Student: A glutamate sits on a strand of the bacterial sulfurtransferase-like selenium metabolism protein YedF, hydrogen-bonded to a nanobody's loops. Both chains are numbered sequentially here, without antibody numbering.

The target is: MPMPDSETVLLIPRYGMGNAEPDLQLKVMSTYLKLLDENNLLPAIICFYTEGVKLTVEGSPVLDVLQSLEAKGVRIIVCVNCLTYYDLSDKFRVGIECGLTDIIEAQWHASKVLSL

The starting nanobody is: EVQLVESGGGLVRAGGSLRLSCAASLRPDELRNYNVGWFRQDPGKEREFVAAISGIGASTSYPDSVKGRFTISKDNARNAVYLQMNNLKPEDTAVYYCAVGRGLRMTVGTVDYWGQGTQVTVSS

How do they meet?

Tutor: That glutamate is the target's Glu97, reached by the binder's CDR1 and CDR3 loops. CDR1 also meets Arg75, while CDR2 lies against a helix bearing Thr101 and Asp102. All structures and outcomes here are computed, not measured.

Student: What happens with the binder mutations arginine 32 to tyrosine and alanine 58 to glycine?

Tutor: Computed binding falls sharply, with no reliable pose. Arg32 in CDR1 rests against the target's Arg75, and Ala58 in CDR2 against Thr101 and Asp102. Either loss could matter.

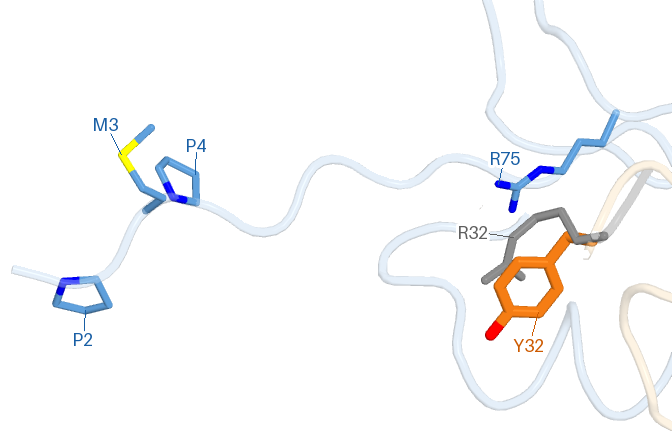
Arginine 32 to tyrosine near Arg75, with the old side chain gray, the new one orange and target residues blue. Here and below, any dashes link polar atoms that lie close in one sampled model; the text follows the consensus of the predictions, so the two can differ.

Student: And arginine 32 to asparagine with asparagine 33 to serine?

Tutor: This is a better predicted binder and becomes the best design so far. Asn32 hydrogen-bonds to the target's Arg75 through its backbone, while Ser33 only grazes Ile96. Separating like charges may help, though the mutations arrive together.

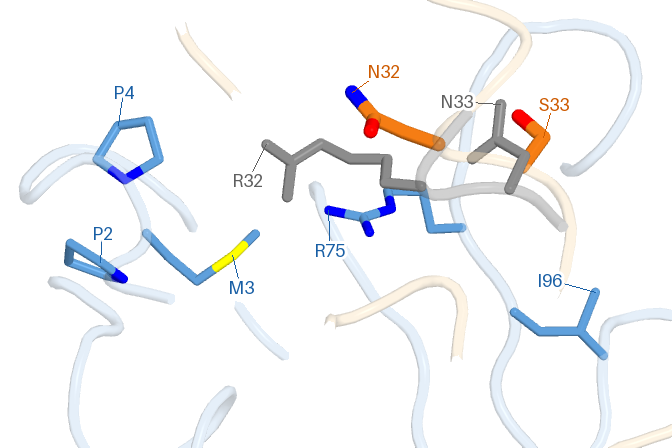
Arginine 32 to asparagine and asparagine 33 to serine, near Arg75 and Ile96.

Student: Building on that, asparagine 35 to aspartate and arginine 102 to tryptophan?

Tutor: A much weaker binder is expected, and its placement is uncertain. Asn35 in CDR1 bonds to the target's Glu97 backbone. Arg102 in CDR3 forms a salt bridge with Glu70, lies on Ile96 and bonds to the backbone of Gly95 and Glu97. Tryptophan cannot keep that bridge, and aspartate may repel Glu97.

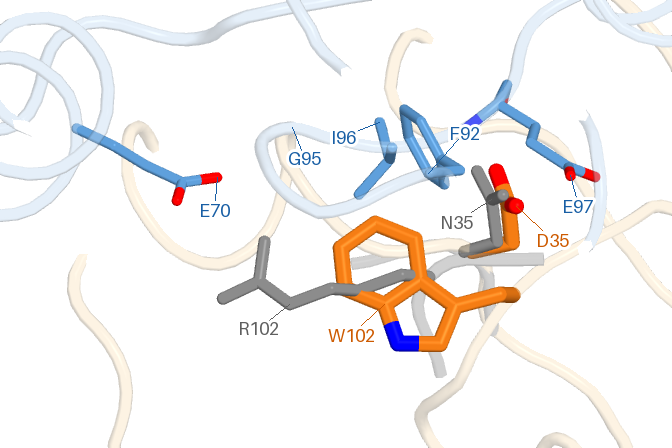
Arginine 102 to tryptophan and asparagine 35 to aspartate, overlaid on the earlier pose near Glu70 and Glu97.

Student: Serine 59 to glycine and glycine 101 to phenylalanine?

Tutor: Computed binding drops steeply, leaving no trustworthy pose. Glycine lacks the hydroxyl that Ser59 in CDR2 offers the target's Thr101 and Asp102. The binder's Gly101 just brushes Ile96, and a ring there might crowd CDR3.

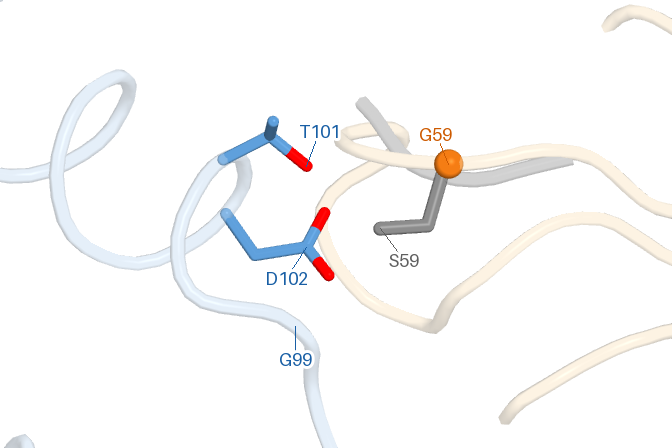
Serine 59 to glycine, overlaid on the earlier pose near Thr101 and Asp102.

Student: Asparagine 32 to arginine and serine 59 to proline?

Tutor: That is a far poorer predicted binder, without a settled pose. The starting design accommodates Arg32, so suspicion falls on proline, which has neither a hydroxyl nor a backbone NH to offer the target's Asp102.

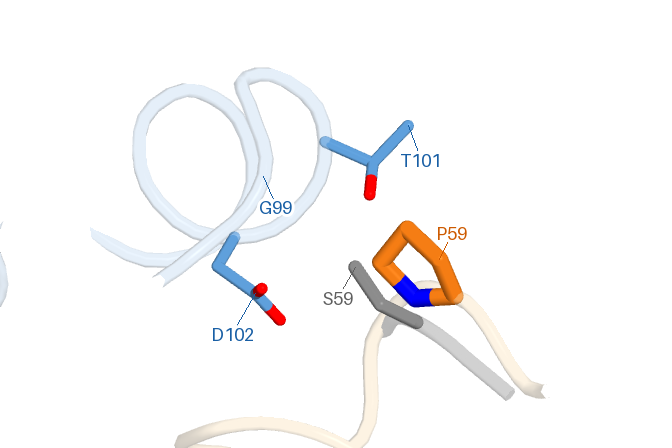
Serine 59 to proline, overlaid on the earlier pose near Thr101 and Asp102.

Student: Isoleucine 56 to valine and glycine 101 to isoleucine?

Tutor: Again computed binding goes far down, and the pose is unreliable. Ile56 in CDR2 nestles against the target's Ile77, Asp102 and Glu105. Valine may reach less well, or the binder's position 101 may lack room for a side chain.

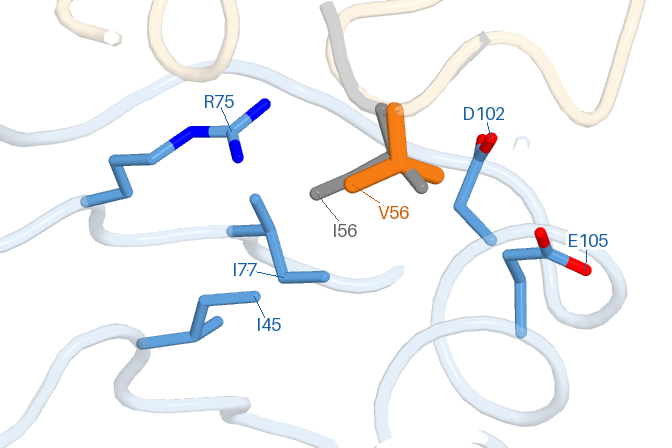
Isoleucine 56 to valine, overlaid on the earlier pose near Ile77, Asp102 and Glu105.

Student: Isoleucine 56 to histidine and arginine 102 to aspartate?

Tutor: This is expected to be a much weaker binder, with no dependable placement. Histidine brings polarity to the target's Ile77, and aspartate would face Glu70 with a like charge where arginine attracts it.

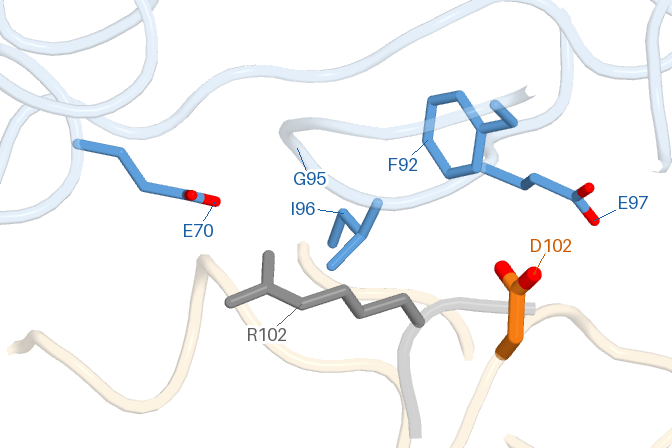
Arginine 102 to aspartate, overlaid on the earlier pose near Glu70 and Ile96.

Student: Glycine 57 to threonine and arginine 102 to lysine?

Tutor: The predicted binder is far poorer, its pose unresolved. Lysine keeps the charge but may not bridge the target's Glu70 and Gly95 as arginine does. Alternatively, Gly57, which scarcely meets Asp102, may let CDR2 turn in a way threonine resists.

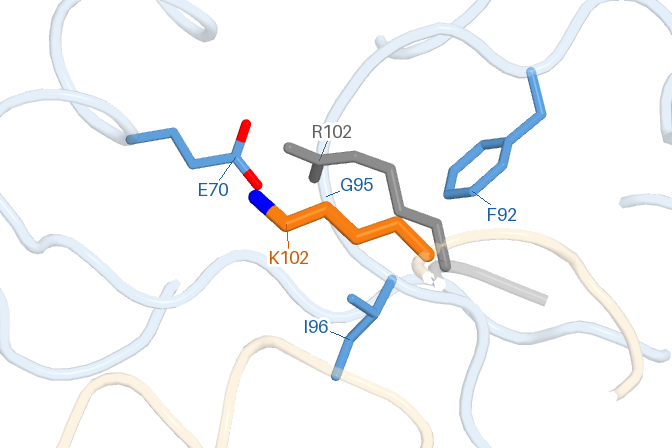
Arginine 102 to lysine, overlaid on the earlier pose near Glu70 and Gly95.

Student: Leucine 31 to arginine and glycine 103 to arginine?

Tutor: Computed binding goes up, making this the best design so far. Gly103 in CDR3 hardly reaches the target's Glu97, whereas Arg103 forms a salt bridge with it and leans on Ser89. That is the likelier cause, since position 31 in CDR1 has no lasting contact either way. Ser33 also gains a bond to Glu70, while Leu104 leaves Cys98.

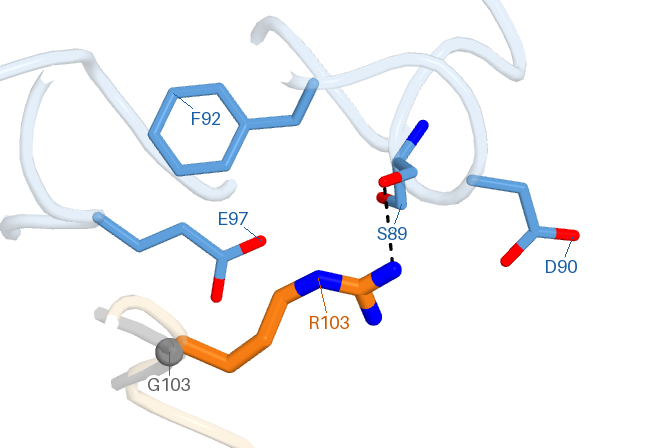
Glycine 103 to arginine, near Ser89 and Glu97.

Student: From there, isoleucine 56 to glutamine and arginine 105 to glycine?

Tutor: A weaker binder is expected. Gln56 keeps the target's Ile77 and Asp102 but loses Arg75 and Glu105. In CDR3, glycine gives up Arg105's packing on Val80 and hydrogen bonds to Asn81 and Thr84. Bonds from the binder's Ser33, Gly55 and Ala58 go too.

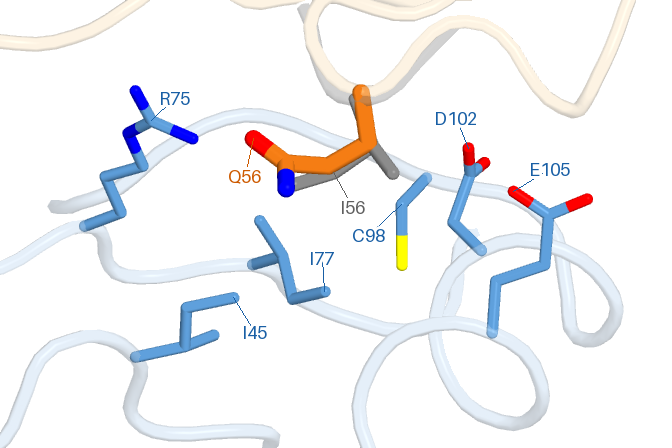
Isoleucine 56 to glutamine, near Arg75, Ile77 and Asp102.

Student: Leucine 104 to glycine with arginine 105 to glycine?

Tutor: Computed binding goes down a long way. Gly104 retains the backbone bond to the target's Glu97 but loses leucine's packing there, and Gly105 holds no steady contact. Adjacent glycines may also loosen CDR3.

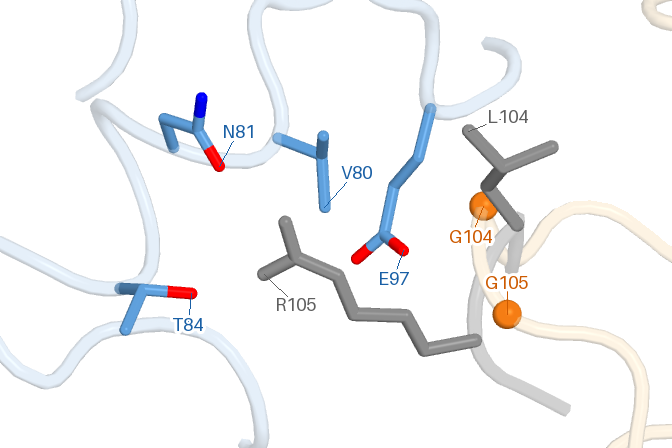
Leucine 104 and arginine 105 to glycine, near Val80, Asn81, Thr84 and Glu97.

Student: Isoleucine 56 to lysine and serine 59 to arginine?

Tutor: It is a much poorer predicted binder, with no convincing pose. Although the target's Asp102 is acidic, lysine would sit beside Ile77 and the positive Arg75. Arginine may be too long for Ser59's close bonds to Gly99, Thr101 and Asp102.

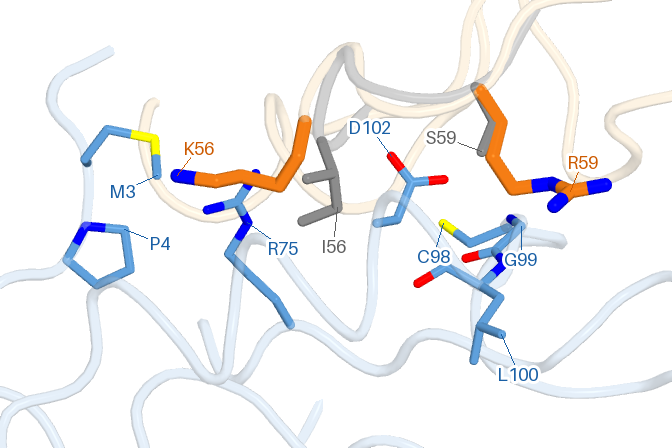
Isoleucine 56 to lysine and serine 59 to arginine, overlaid on the earlier pose near Arg75 and Asp102.

Student: Aspartate 29 to glycine and serine 54 to tyrosine?

Tutor: Computed binding plunges, and the pose is doubtful. Asp29 in CDR1 touches the target's Ala71, and Ser54 in CDR2 bonds to Asp102. Tyrosine may be too bulky to preserve that bond, though either mutation could be responsible.

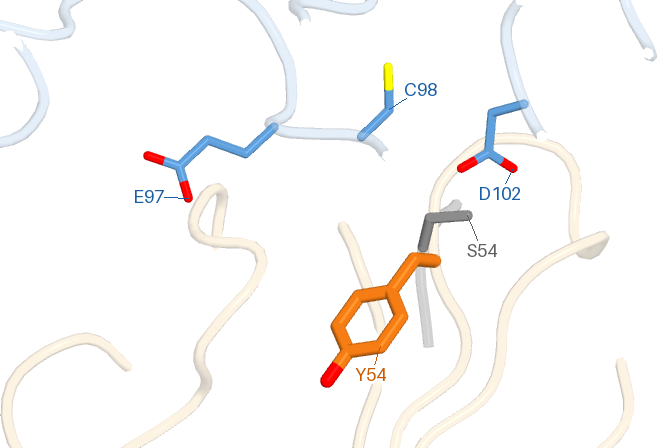
Serine 54 to tyrosine, near Glu97, Cys98 and Asp102.

Student: What about reverting asparagine 32 to arginine and serine 33 to asparagine?

Tutor: Computed binding stays about level, so the best design so far stands. Arg32 again meets the target's Arg75, and Asn33 loses serine's bond to Glu70, while CDR3 gains contacts with Phe92 and Glu97. The earlier benefit apparently depends on the surrounding sequence.

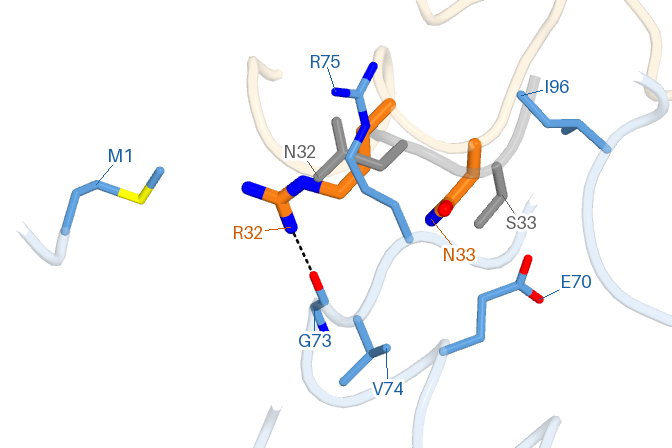
Asparagine 32 to arginine and serine 33 to asparagine, near Glu70 and Arg75.

Student: Asparagine 32 to tryptophan and serine 59 to threonine?

Tutor: This is a comparable predicted binder, and neither mutation is kept. Trp32 only skims the target's Arg75, where asparagine packs. Thr59 loses the bond to Gly99 but still bonds to Thr101 and Asp102, suggesting that a small hydroxyl side chain suffices.

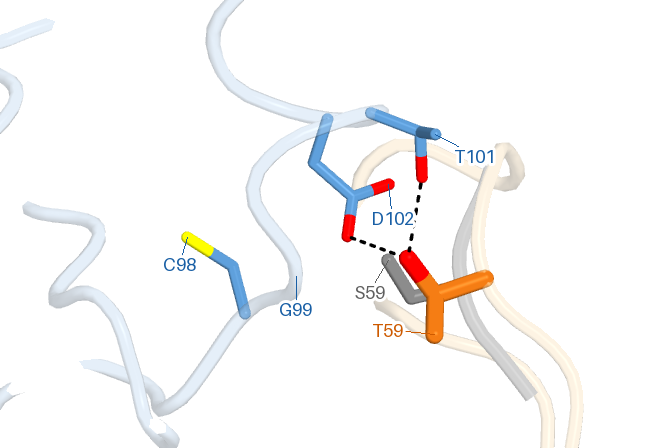
Serine 59 to threonine, near Gly99, Thr101 and Asp102.

Student: Valine 36 to tyrosine and isoleucine 56 to leucine?

Tutor: This is expected to be a stronger binder and is now the best design so far. Leu56 trades the target's Glu105 for Ile45 while keeping Arg75, Ile77 and Asp102, plausibly a better hydrophobic fit. Asn32 gains a bond to Arg75, though Ser33 and Ser59 lose some bonding. Position 36 in CDR1 has no steady contact before or after, but could act indirectly.

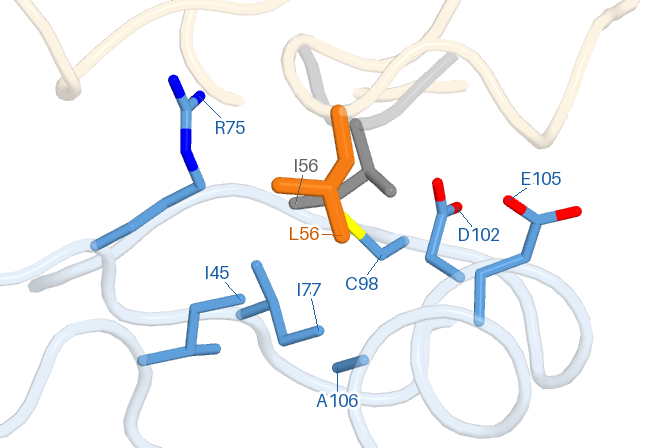
Isoleucine 56 to leucine, near Ile45, Arg75 and Ile77.

Student: On that design, asparagine 32 to threonine and leucine 56 to aspartate?

Tutor: Computed binding falls heavily, with no secure pose. Aspartate would put a negative charge against the target's Ile45 and Ile77, beside Asp102. Threonine may also miss Asn32's bonds to Gly73 and Arg75.

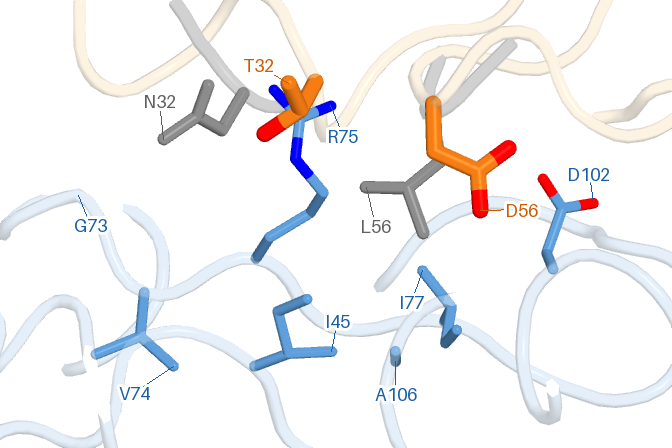
Leucine 56 to aspartate and asparagine 32 to threonine, overlaid on the earlier pose near Ile45, Arg75 and Ile77.

Student: Which design is best overall?

Tutor: The one carrying Arg31, Asn32, Ser33, Tyr36, Leu56 and Arg103. It is a far better predicted binder than the start, with a confidently modelled interface.

Its sequence is: EVQLVESGGGLVRAGGSLRLSCAASLRPDERNSYNYGWFRQDPGKEREFVAAISGLGASTSYPDSVKGRFTISKDNARNAVYLQMNNLKPEDTAVYYCAVGRRLRMTVGTVDYWGQGTQVTVSS

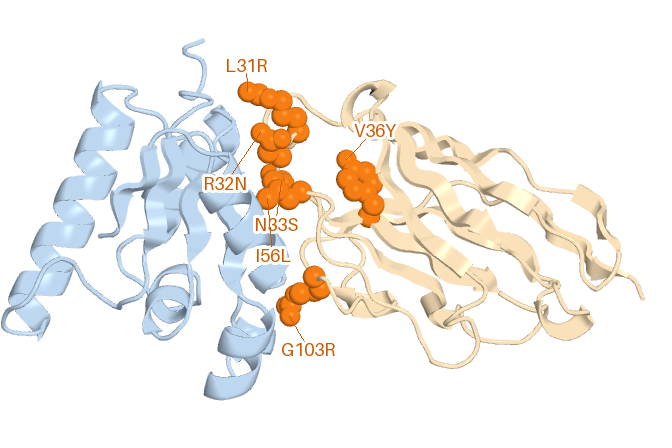
The final complex, target pale blue and binder pale orange, with side chains that differ from the start as orange spheres.

Student: So what does this target want?

Tutor: The predictions favor CDR3 arginines at 102 and 103, facing the target's Glu70 and Glu97, followed by Leu104 on Glu97 and Arg105 reaching Thr84. In CDR2 they favor leucine at 56 against Ile45 and Ile77, and small hydroxyl side chains at 54 and 59 for Asp102. In CDR1, Asn35 holds the Glu97 backbone, while position 32 is more forgiving.

Since the mutations come in pairs, the cautions are inferences. The predictions argue against replacing the binder's Arg102, putting polar or charged residues at 56, adding bulk at 54 or 101, losing the hydroxyl at 59, and trimming 104 and 105 to glycine.